# Reshaping a nanobody interface with DndE

The starting design was a 114-residue nanobody modelled against a largely helical face of the DNA sulfur modification protein DndE, from the Terrabacteria group.

Target sequence: MVFKLKTSKETMRVFNDISANIHLQPFALAKIAIALSIRESAELDADSFNTDTDGLELNRQTITGEYDDLFKALIINKNGCDLSEEEYFPKYLKAHLDRGAKLLYAEYKYSGSNFYNHLANLDRSI

Starting nanobody: DVQLQESGGGLVQAGGSLRLSCAASGSITKLYAIGWWRQAPGKEREFVARITRSGRIALADSVKGRFTISIDSAENTLALQMNRLKPEDTAVYYCFAYLDGEYWGQGTQVTVSS

The two are predicted to dock like this:
Amino acid sequence: MVFKLKTSKETMRVFNDISANIHLQPFALAKIAIALSIRESAELDADSFNTDTDGLELNRQTITGEYDDLFKALIINKNGCDLSEEEYFPKYLKAHLDRGAKLLYAEYKYSGSNFYNHLANLDRSI
Amino acid sequence: DVQLQESGGGLVQAGGSLRLSCAASGSITKLYAIGWWRQAPGKEREFVARITRSGRIALADSVKGRFTISIDSAENTLALQMNRLKPEDTAVYYCFAYLDGEYWGQGTQVTVSS
């Protein structure tokens, strides 16, 4: 049907704060957040799957766009077993997005003016 | 919820040292960031130092080389070692944490006399 999800309220707050100060749109921030969460060595935990739905409403095309097959493959690989579409998009992708927003905010808020350079360093540490 | 309790503030002469401590109510290793901000009289709160969940440390330029931030996982505490203190370091120092939102301690006063 329609492939939408609602982010947590915290994800909305983070994306709005970053967008106000650095000219990155929510669709770009969503991709960065998911990538950071996939890279995170810690597994998704129960709290990661229990975030609220009071945030942004985003279409699948907006979140992943042309990279959806790549993100799905990466998430399945990290999970260690296959995922149905009902598990992948509304559950695992949302969990990674909401966790990734927190990972992103921690680096953005407390890194000063070199946010883009911090992103490059985070990528190299994988 | 995260509750934060600072300790170790006080009066010290310029050139001296102080060590601040912050106790956290939950597991400090689950936090996305933990650190220190400070506020001098009549000024805005300013960043001092933080550690992210991945262990990445950032310090404000004004304190680099003088302050060291660390976590004691066994005691579940954050520390700020402050060396070669200057009168400009006089402020209320607040512990902060980031988890599902931002959490702040009540602050501890640091006063550096000339």
């Amino acid at each position: 049907m329609v492939f939408k999800l609602k982010t947590s309220k915290e994800t909305m707050r983070v994306f709005n704060d970053i967008s106000a100060n650095i000219h990155l749109q929510p669709f770009a921030l969503a991709k960065i957040a998911i990538a950071l969460s996939i890279r995170e060595s810690a597994e998704l935990d129960a709290d990661s799957f229990n975030t609220d739905t009071d945030g942004l409403e985003l279409n699948r095309q907006t979140i992943t766009g042309e990279y959806d097959d790549l993100f799905k493959a990466l998430i399945i690989n990290k999970n260690g077993c296959d995922l149905s579409e009902e598990e992948y998009f509304p559950k695992y992708l949302k969990a990674h997005l909401d966790r990734g927003a927190k990972l992103l905010y921690a680096e953005y808020k407390y890194s000063g003016s070199n946010f883009y350079n911090h992103l490059a360093n985070l990528d190299r540490s994988i | 919820d995260v509750q934060l309790q600072e300790s170790g503030g006080g009066l010290v002469q310029a050139g001296g040292s102080l060590r601040l401590s912050c106790a956290a109510s939950g597991s400090i290793t689950k936090l996305y960031a933990i650190g220190w901000w400070r506020q001098a009289p009549g000024k805005e709160r300013e960043f001092v130092a933080r550690i992210t969940r991945s262990g990445r440390i950032a310090l404000a330029d004004s304190v680099k080389g003088r302050f060291t931030i660390s976590i004691d996982s066994a005691e579940n505490t954050l520390a700020l070692q402050m060396n070669r203190l200057k009168p400009e370091d006089t402020a209320v120092y607040y512990c902060f944490a980031y988890l599902d939102g931002e959490y702040w301690g009540q602050g501890t006063q640091v006063t550096v006399s000339s």

Numbering runs sequentially along each chain, not by an antibody scheme. The binder's Ala33, Trp37, Phe47, Arg50 and Phe96 gathered around target Tyr110, while its Arg50 and Arg56 formed salt bridges with target Glu107. Nearby, binder Tyr32 and Tyr98 both lay against target Lys102.

All structures were computed, and every effect reflects a score for the predicted interface rather than a measurement. Each variant was compared with the working design, the best up to that point.

## 1. Ala33Leu, Phe96Leu and Tyr98Trp

Binder Ala33 and Phe96 touched target Tyr110, while Tyr98 hydrogen-bonded to target Glu10 and lay against Lys102 and Tyr105. The variant was far inferior by the score. Leu33 added contact with target Ala106, but Leu96 only grazed Tyr110 and Trp98 lost Glu10. Those losses may have mattered, though the three effects could not be separated.

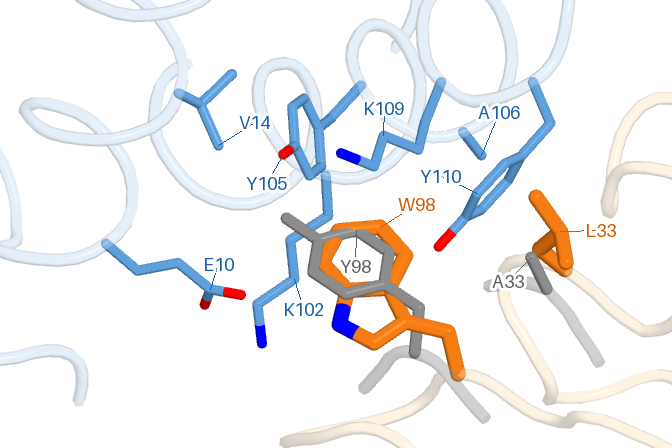
Tyr98Trp and Ala33Leu near target Glu10, Tyr105 and Tyr110, with old side chains gray, new ones orange and target residues blue. In every panel, a dashed line is a polar contact in that particular model; some don't hold up in repeat predictions, and the text doesn't count them.

## 2. Arg50Ile

In CDR2, Arg50 paired with target Glu107 and met Tyr110 through both packing and a backbone hydrogen bond. The score rated this variant superior, and it became the working design. Ile50 kept only the Tyr110 packing, while binder Ser54 gained a hydrogen bond to Glu107. A compact hydrophobic group probably suited the aromatic ring better than a long, charged one.

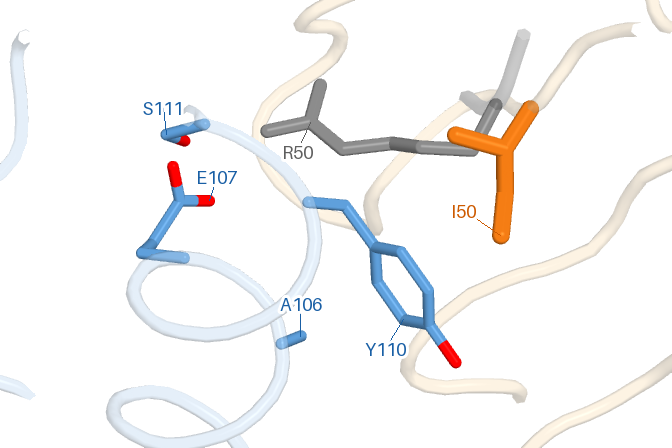
Arg50Ile beside target Glu107 and Tyr110.

## 3. Ser54Arg

This swap replaced the serine hydrogen-bonded to target Glu107. The score was essentially unchanged, and Ser54 stayed. Arg54 rested on target Leu122 but approached the positive Arg39, so the new packing may have been offset by repulsion and the lost bond.

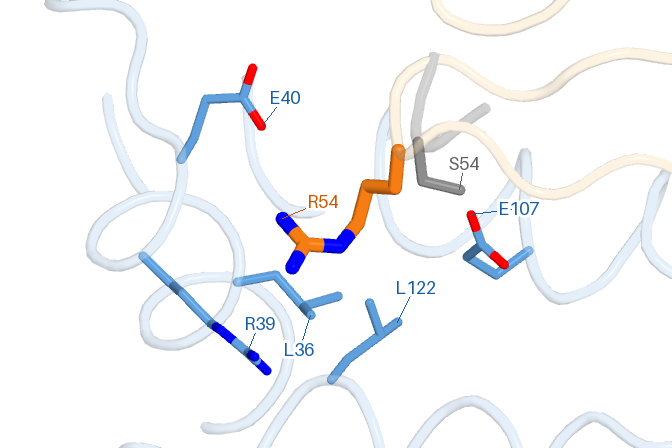
Ser54Arg with target Arg39, Glu107 and Leu122.

## 4. Tyr98Arg

In CDR3, Tyr98 bonded to target Glu10 and rested against Lys102 and Tyr105. Arginine proved far inferior, and the complex could not be modelled with confidence. Although arginine can pair with glutamate, the site probably needed a flat ring and disfavored positive charge beside Lys102.

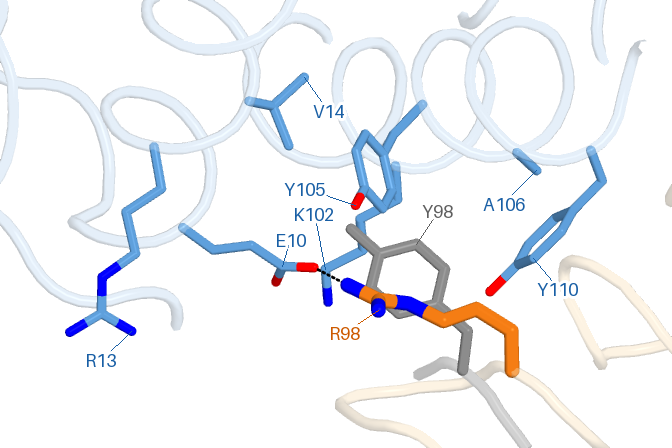
Tyr98Arg with target Glu10, Lys102 and Tyr105.

## 5. Ile50Tyr, Ser54Val and Phe96Tyr

Binder Ile50 and Phe96 contacted target Tyr110, and Ser54 bonded to Glu107. The combination was superior by the score, and all three swaps were carried forward. Tyr50 packed against target Lys109 and Tyr110 and hydrogen-bonded to the backbone of Ala106 and Lys109. Val54 met Glu107 and Leu122, while Tyr96 brushed Lys109. Broader coverage of this surface may have helped, but this variant alone could credit no single swap.

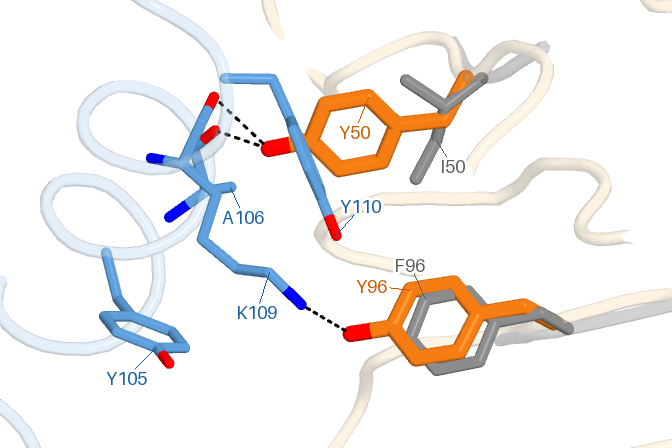
Ile50Tyr and Phe96Tyr near target Ala106, Lys109 and Tyr110.

## 6. Tyr32Leu, Tyr50Val and Tyr98Phe

Three binder tyrosines changed together: Tyr32 lay on target Arg99, Lys102 and Leu103, Tyr50 on Lys109 and Tyr110, and Tyr98 bonded to Glu10. The result was far inferior, with no reliable placement of the nanobody. Removing two rings and three hydroxyls probably disturbed too much of the interface at once.

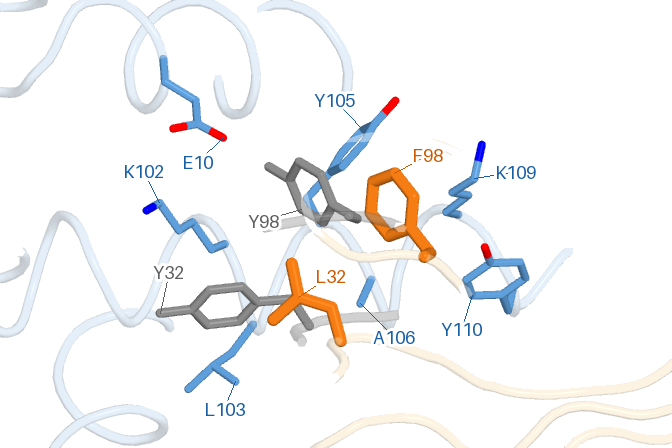
Tyr98Phe and Tyr32Leu with target Glu10, Lys102 and Leu103.

## 7. Ala33Ser, Arg56Val and Tyr98His

Binder Ala33 grazed target Ala106, and Tyr98 held Glu10. Arg56 paired with target Glu107, touched His118 and made several backbone hydrogen bonds. By the score, the variant was far inferior. Its pose was too uncertain to interpret, though valine could not have made arginine's bonds, and histidine probably lacked tyrosine's reach.

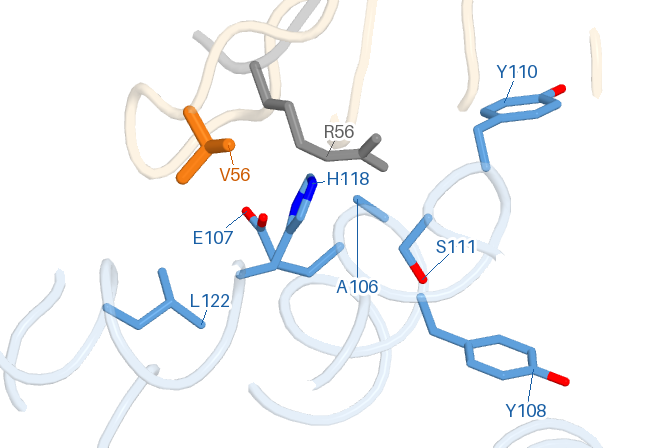
Arg56Val with target Glu107, Tyr110 and His118.

## 8. Tyr98Phe

This swap removed only the hydroxyl from the binder ring that bonded to target Glu10. The variant was inferior to the working design. Phe98 still lay against target Lys102 and Tyr105 but lost Glu10 entirely, suggesting that the ring maintained the packing while the hydroxyl added a useful polar anchor.

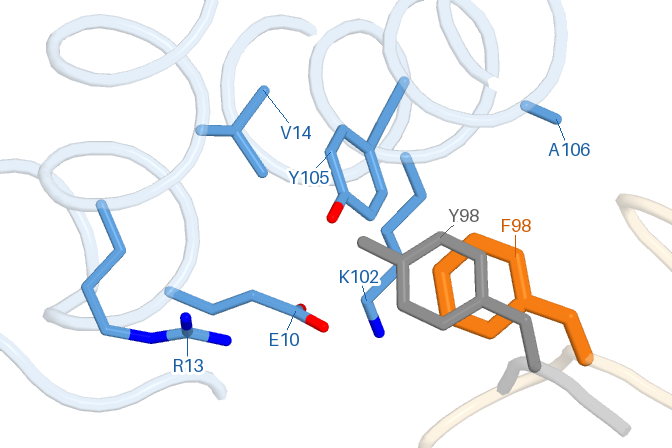
Tyr98Phe near target Glu10, Lys102 and Tyr105.

## 9. Val54Pro, Arg56Tyr and Leu99Met

Binder Val54 touched target Glu107 and Leu122, Arg56 bonded to Glu107 and the surrounding backbone, and Leu99 skimmed target Lys102. Together the swaps gave an inferior score. Pro54 made no lasting contact, Tyr56 only brushed Glu107, and Met99 remained peripheral. The lost CDR2 contacts were the likeliest cause.

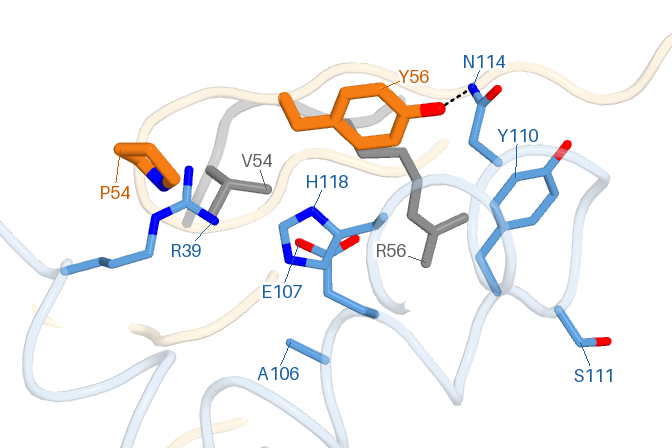
Arg56Tyr and Val54Pro with target Glu107, Tyr110 and His118.

## 10. Tyr50Ile

Binder Tyr50 covered target Lys109 and Tyr110 and made two backbone hydrogen bonds. Restoring isoleucine gave a superior variant, which became the working design. Ile50 touched only Tyr110, and Val54 lost its packing, but binder Trp37 reached target Lys109 and Arg56 settled against Leu122, bonding to Ser125. The smaller residue may have let its neighbors fit better. The gain in variant 5 therefore seemed to have come from the other swaps.

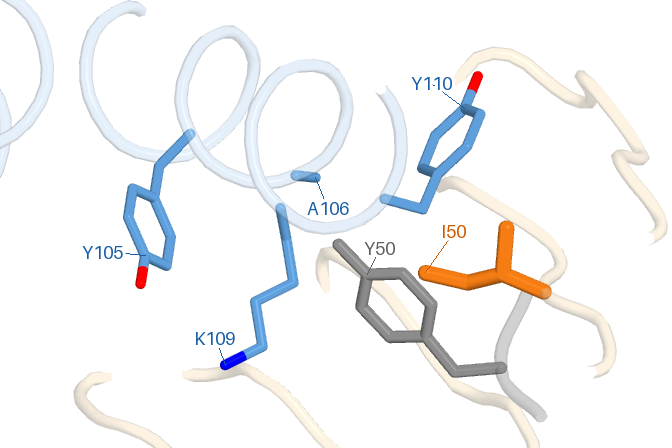
Tyr50Ile beside target Lys109 and Tyr110.

## 11. Glu102Gly

Binder Glu102 formed a salt bridge with target Lys109 and both touched and hydrogen-bonded to Tyr105. Glycine was far inferior by the score. It made no stable contact, and binder Trp37 also lost Lys109. The carboxylate probably secured this edge of the interface, although glycine may also have loosened the loop.

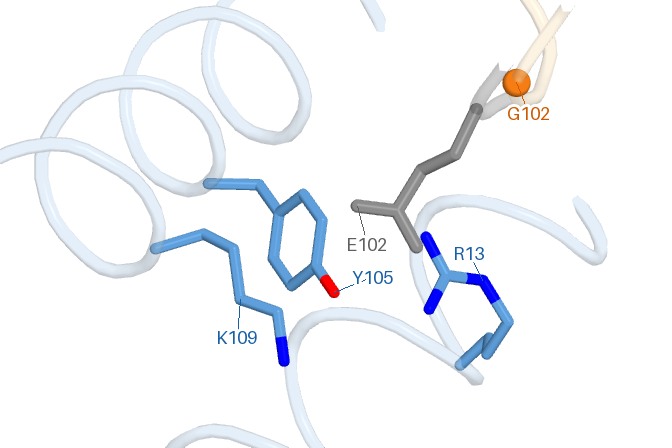
Glu102Gly near target Tyr105 and Lys109.

## 12. Arg56Ser, Tyr96Leu and Tyr98Phe

Binder Arg56 reached target His118, Leu122 and Ser125, Tyr96 lay on Lys109, and Tyr98 bonded to Glu10. The score placed this variant far below the working design. The nanobody shifted: Ser56 bonded to Glu107, while Leu96 and Phe98 met Tyr110. These contacts apparently could not replace the original anchors, though only Tyr98Phe had been tested alone.

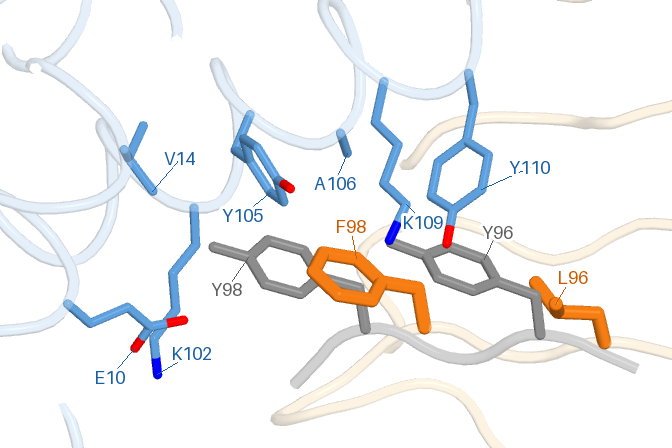
Tyr98Phe and Tyr96Leu with target Glu10, Lys109 and Tyr110.

## 13. Arg53Lys

Binder Arg53 paired with target Glu40 and rested on Leu103, but also sat near the positive Arg99. Lysine left the score about level, and arginine was retained. Lys53 kept only the Leu103 contact, so losing an attraction and a repulsion may have balanced out.

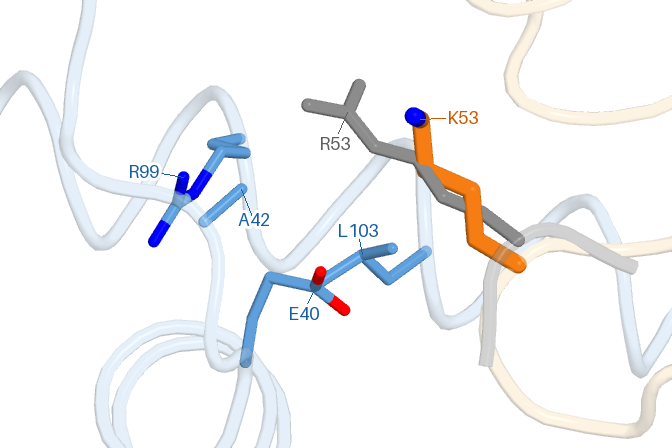
Arg53Lys with target Glu40, Arg99 and Leu103.

## 14. Arg53Gln, Tyr96Arg and Asp100Glu

Binder Arg53 contacted target Glu40 and Leu103, Tyr96 lay against Lys109, and Asp100 grazed Glu10. This variant was far inferior, and no dependable pose emerged. Placing arginine beside the positive Lys109 was one plausible cause, but the swaps were not tested separately.

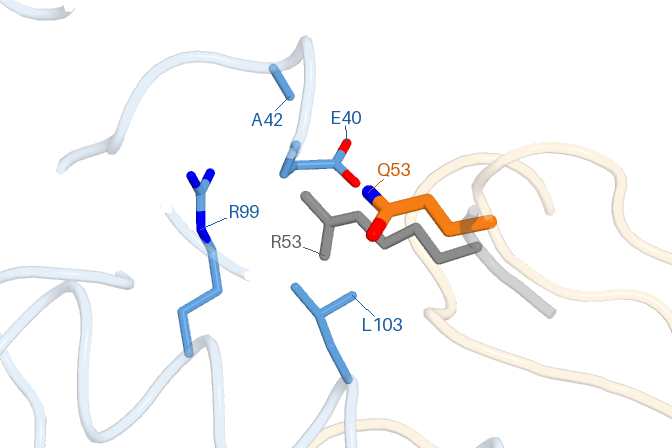
Arg53Gln near target Glu40, Arg99 and Leu103, with the variant laid onto the earlier design's pose.

## 15. Tyr32Leu

In CDR1, Tyr32 spanned target Arg99, Lys102 and Leu103. Leucine alone was far inferior by the score. It retained only Lys102, suggesting that a broad ring was needed to cover the leucine and the hydrocarbon stems of both basic residues.

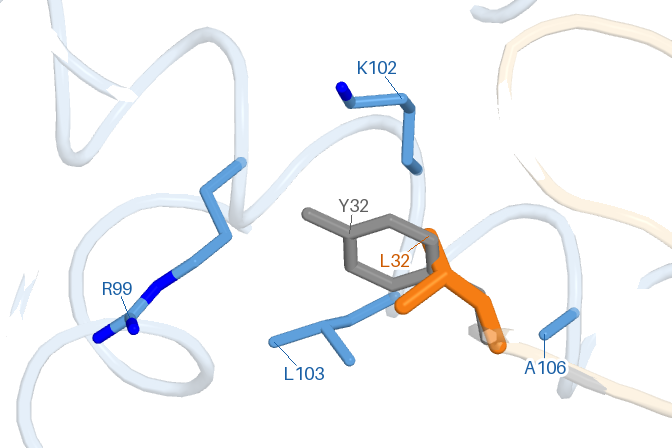
Tyr32Leu beside target Arg99, Lys102 and Leu103.

## 16. Ala58Leu

The methyl group of binder Ala58 touched target Tyr110. Enlarging it produced a far inferior variant. Leu58 still met Tyr110, but binder Phe47 lost that ring, Trp37 lost target Lys109, and Arg56 moved off Leu122 to other partners. The added bulk probably crowded an already filled site.

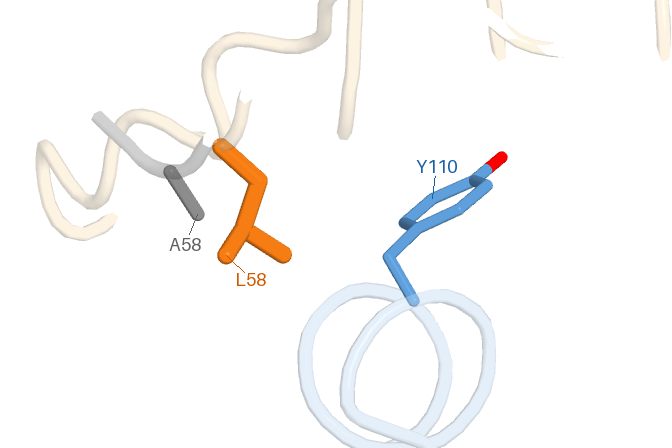
Ala58Leu next to target Tyr110.

## 17. Ala33Phe

Binder Ala33 made only slight contact with target Ala106. With phenylalanine there, the design was inferior. The ring reached target Tyr105, Ala106 and Lys109, but binder Trp37 lost Lys109 and Tyr110, and Tyr32 lost Arg99. Its new contacts seemed to come at the expense of more useful ones.

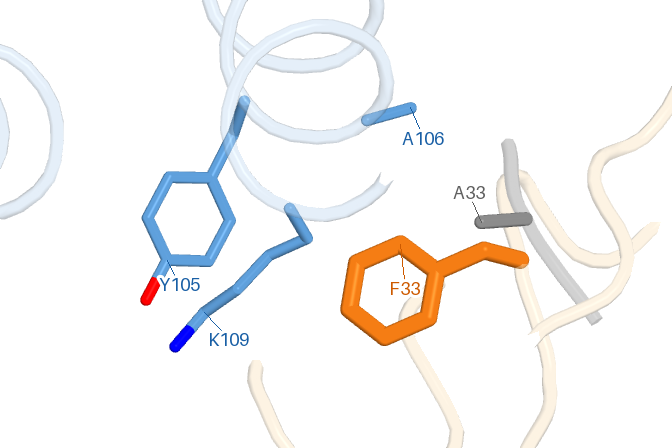
Ala33Phe with target Tyr105, Ala106 and Lys109.

## 18. Tyr96Phe

Binder Tyr96 lay against target Lys109, and this swap restored the starting residue. The score judged it far inferior. Phe96 contacted Tyr110 instead, while binder Trp37 lost Lys109 and Phe47 lost Tyr110. This isolated the value of Tyr96. Its hydroxyl may have favored the position beside lysine, although no hydrogen bond to the target explained so large an effect.

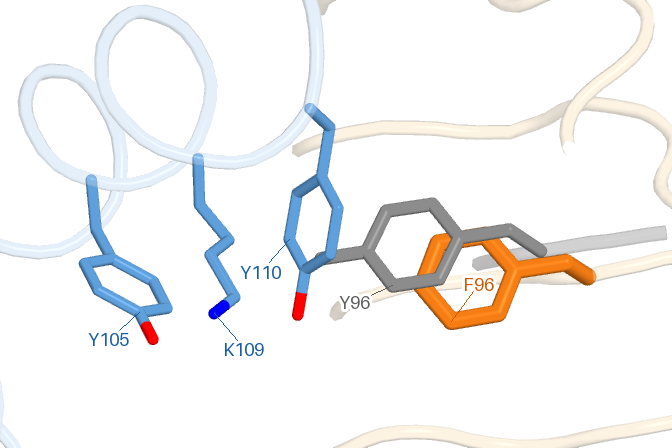
Tyr96Phe near target Lys109 and Tyr110.

## 19. Ile50Phe

Binder Ile50 touched only target Tyr110. Phenylalanine was inferior by the score. Like tyrosine before it, Phe50 reached both Lys109 and Tyr110, while binder Trp37 lost Lys109 and Arg56 left Leu122 and Ser125. Both rings thus appeared to disturb a fit that isoleucine allowed.

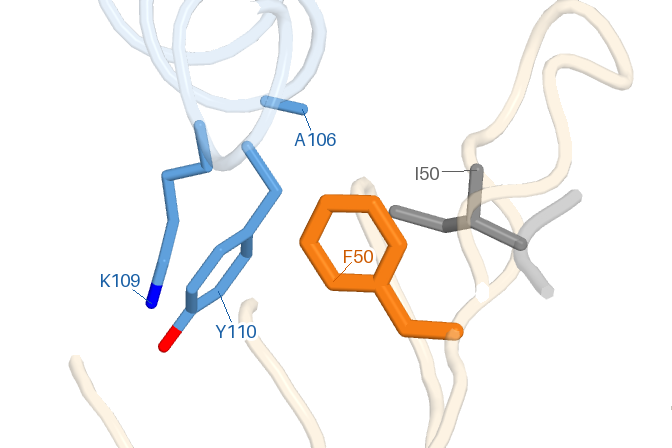
Ile50Phe beside target Lys109 and Tyr110.

## What the target wanted from a binder

The best design was variant 10, carrying Arg50Ile, Ser54Val and Phe96Tyr. It was far superior to the start by the score, and its interface was predicted with confidence.

Final nanobody: DVQLQESGGGLVQAGGSLRLSCAASGSITKLYAIGWWRQAPGKEREFVAIITRVGRIALADSVKGRFTISIDSAENTLALQMNRLKPEDTAVYYCYAYLDGEYWGQGTQVTVSS

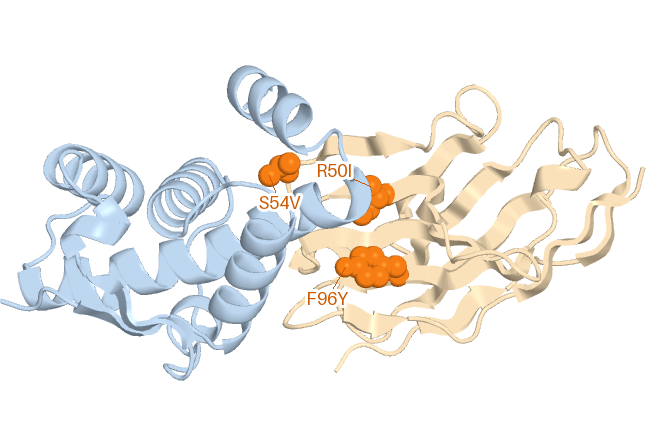
The whole final complex, with the target pale blue, the binder pale orange and side chains that differ from the start as orange spheres.

The predictions favored three binder tyrosines: Tyr32 across target Arg99, Lys102 and Leu103, Tyr96 against Lys109, and Tyr98 along Lys102, Tyr105 and Ala106 with its hydroxyl on Glu10. They also favored an acidic side chain at binder position 102, engaging target Tyr105 and Lys109.

Around target Tyr110, the preferred arrangement combined the framework aromatics Trp37 and Phe47 with a branched, hydrophobic Ile50 and a small Ala58. Binder Arg56 reached target His118, Leu122 and Ser125, but it was replaced only in combinations, so its importance remained less certain. Position 53 tolerated lysine, and the contribution of Val54 was never isolated.

The predictions disfavored bulk at binder positions 33 and 58, arginine or a ring at 50, arginine at 98, and loss of the hydroxyl at 96 or 98. Extra contacts from a larger side chain tended not to pay when they displaced those of its neighbors.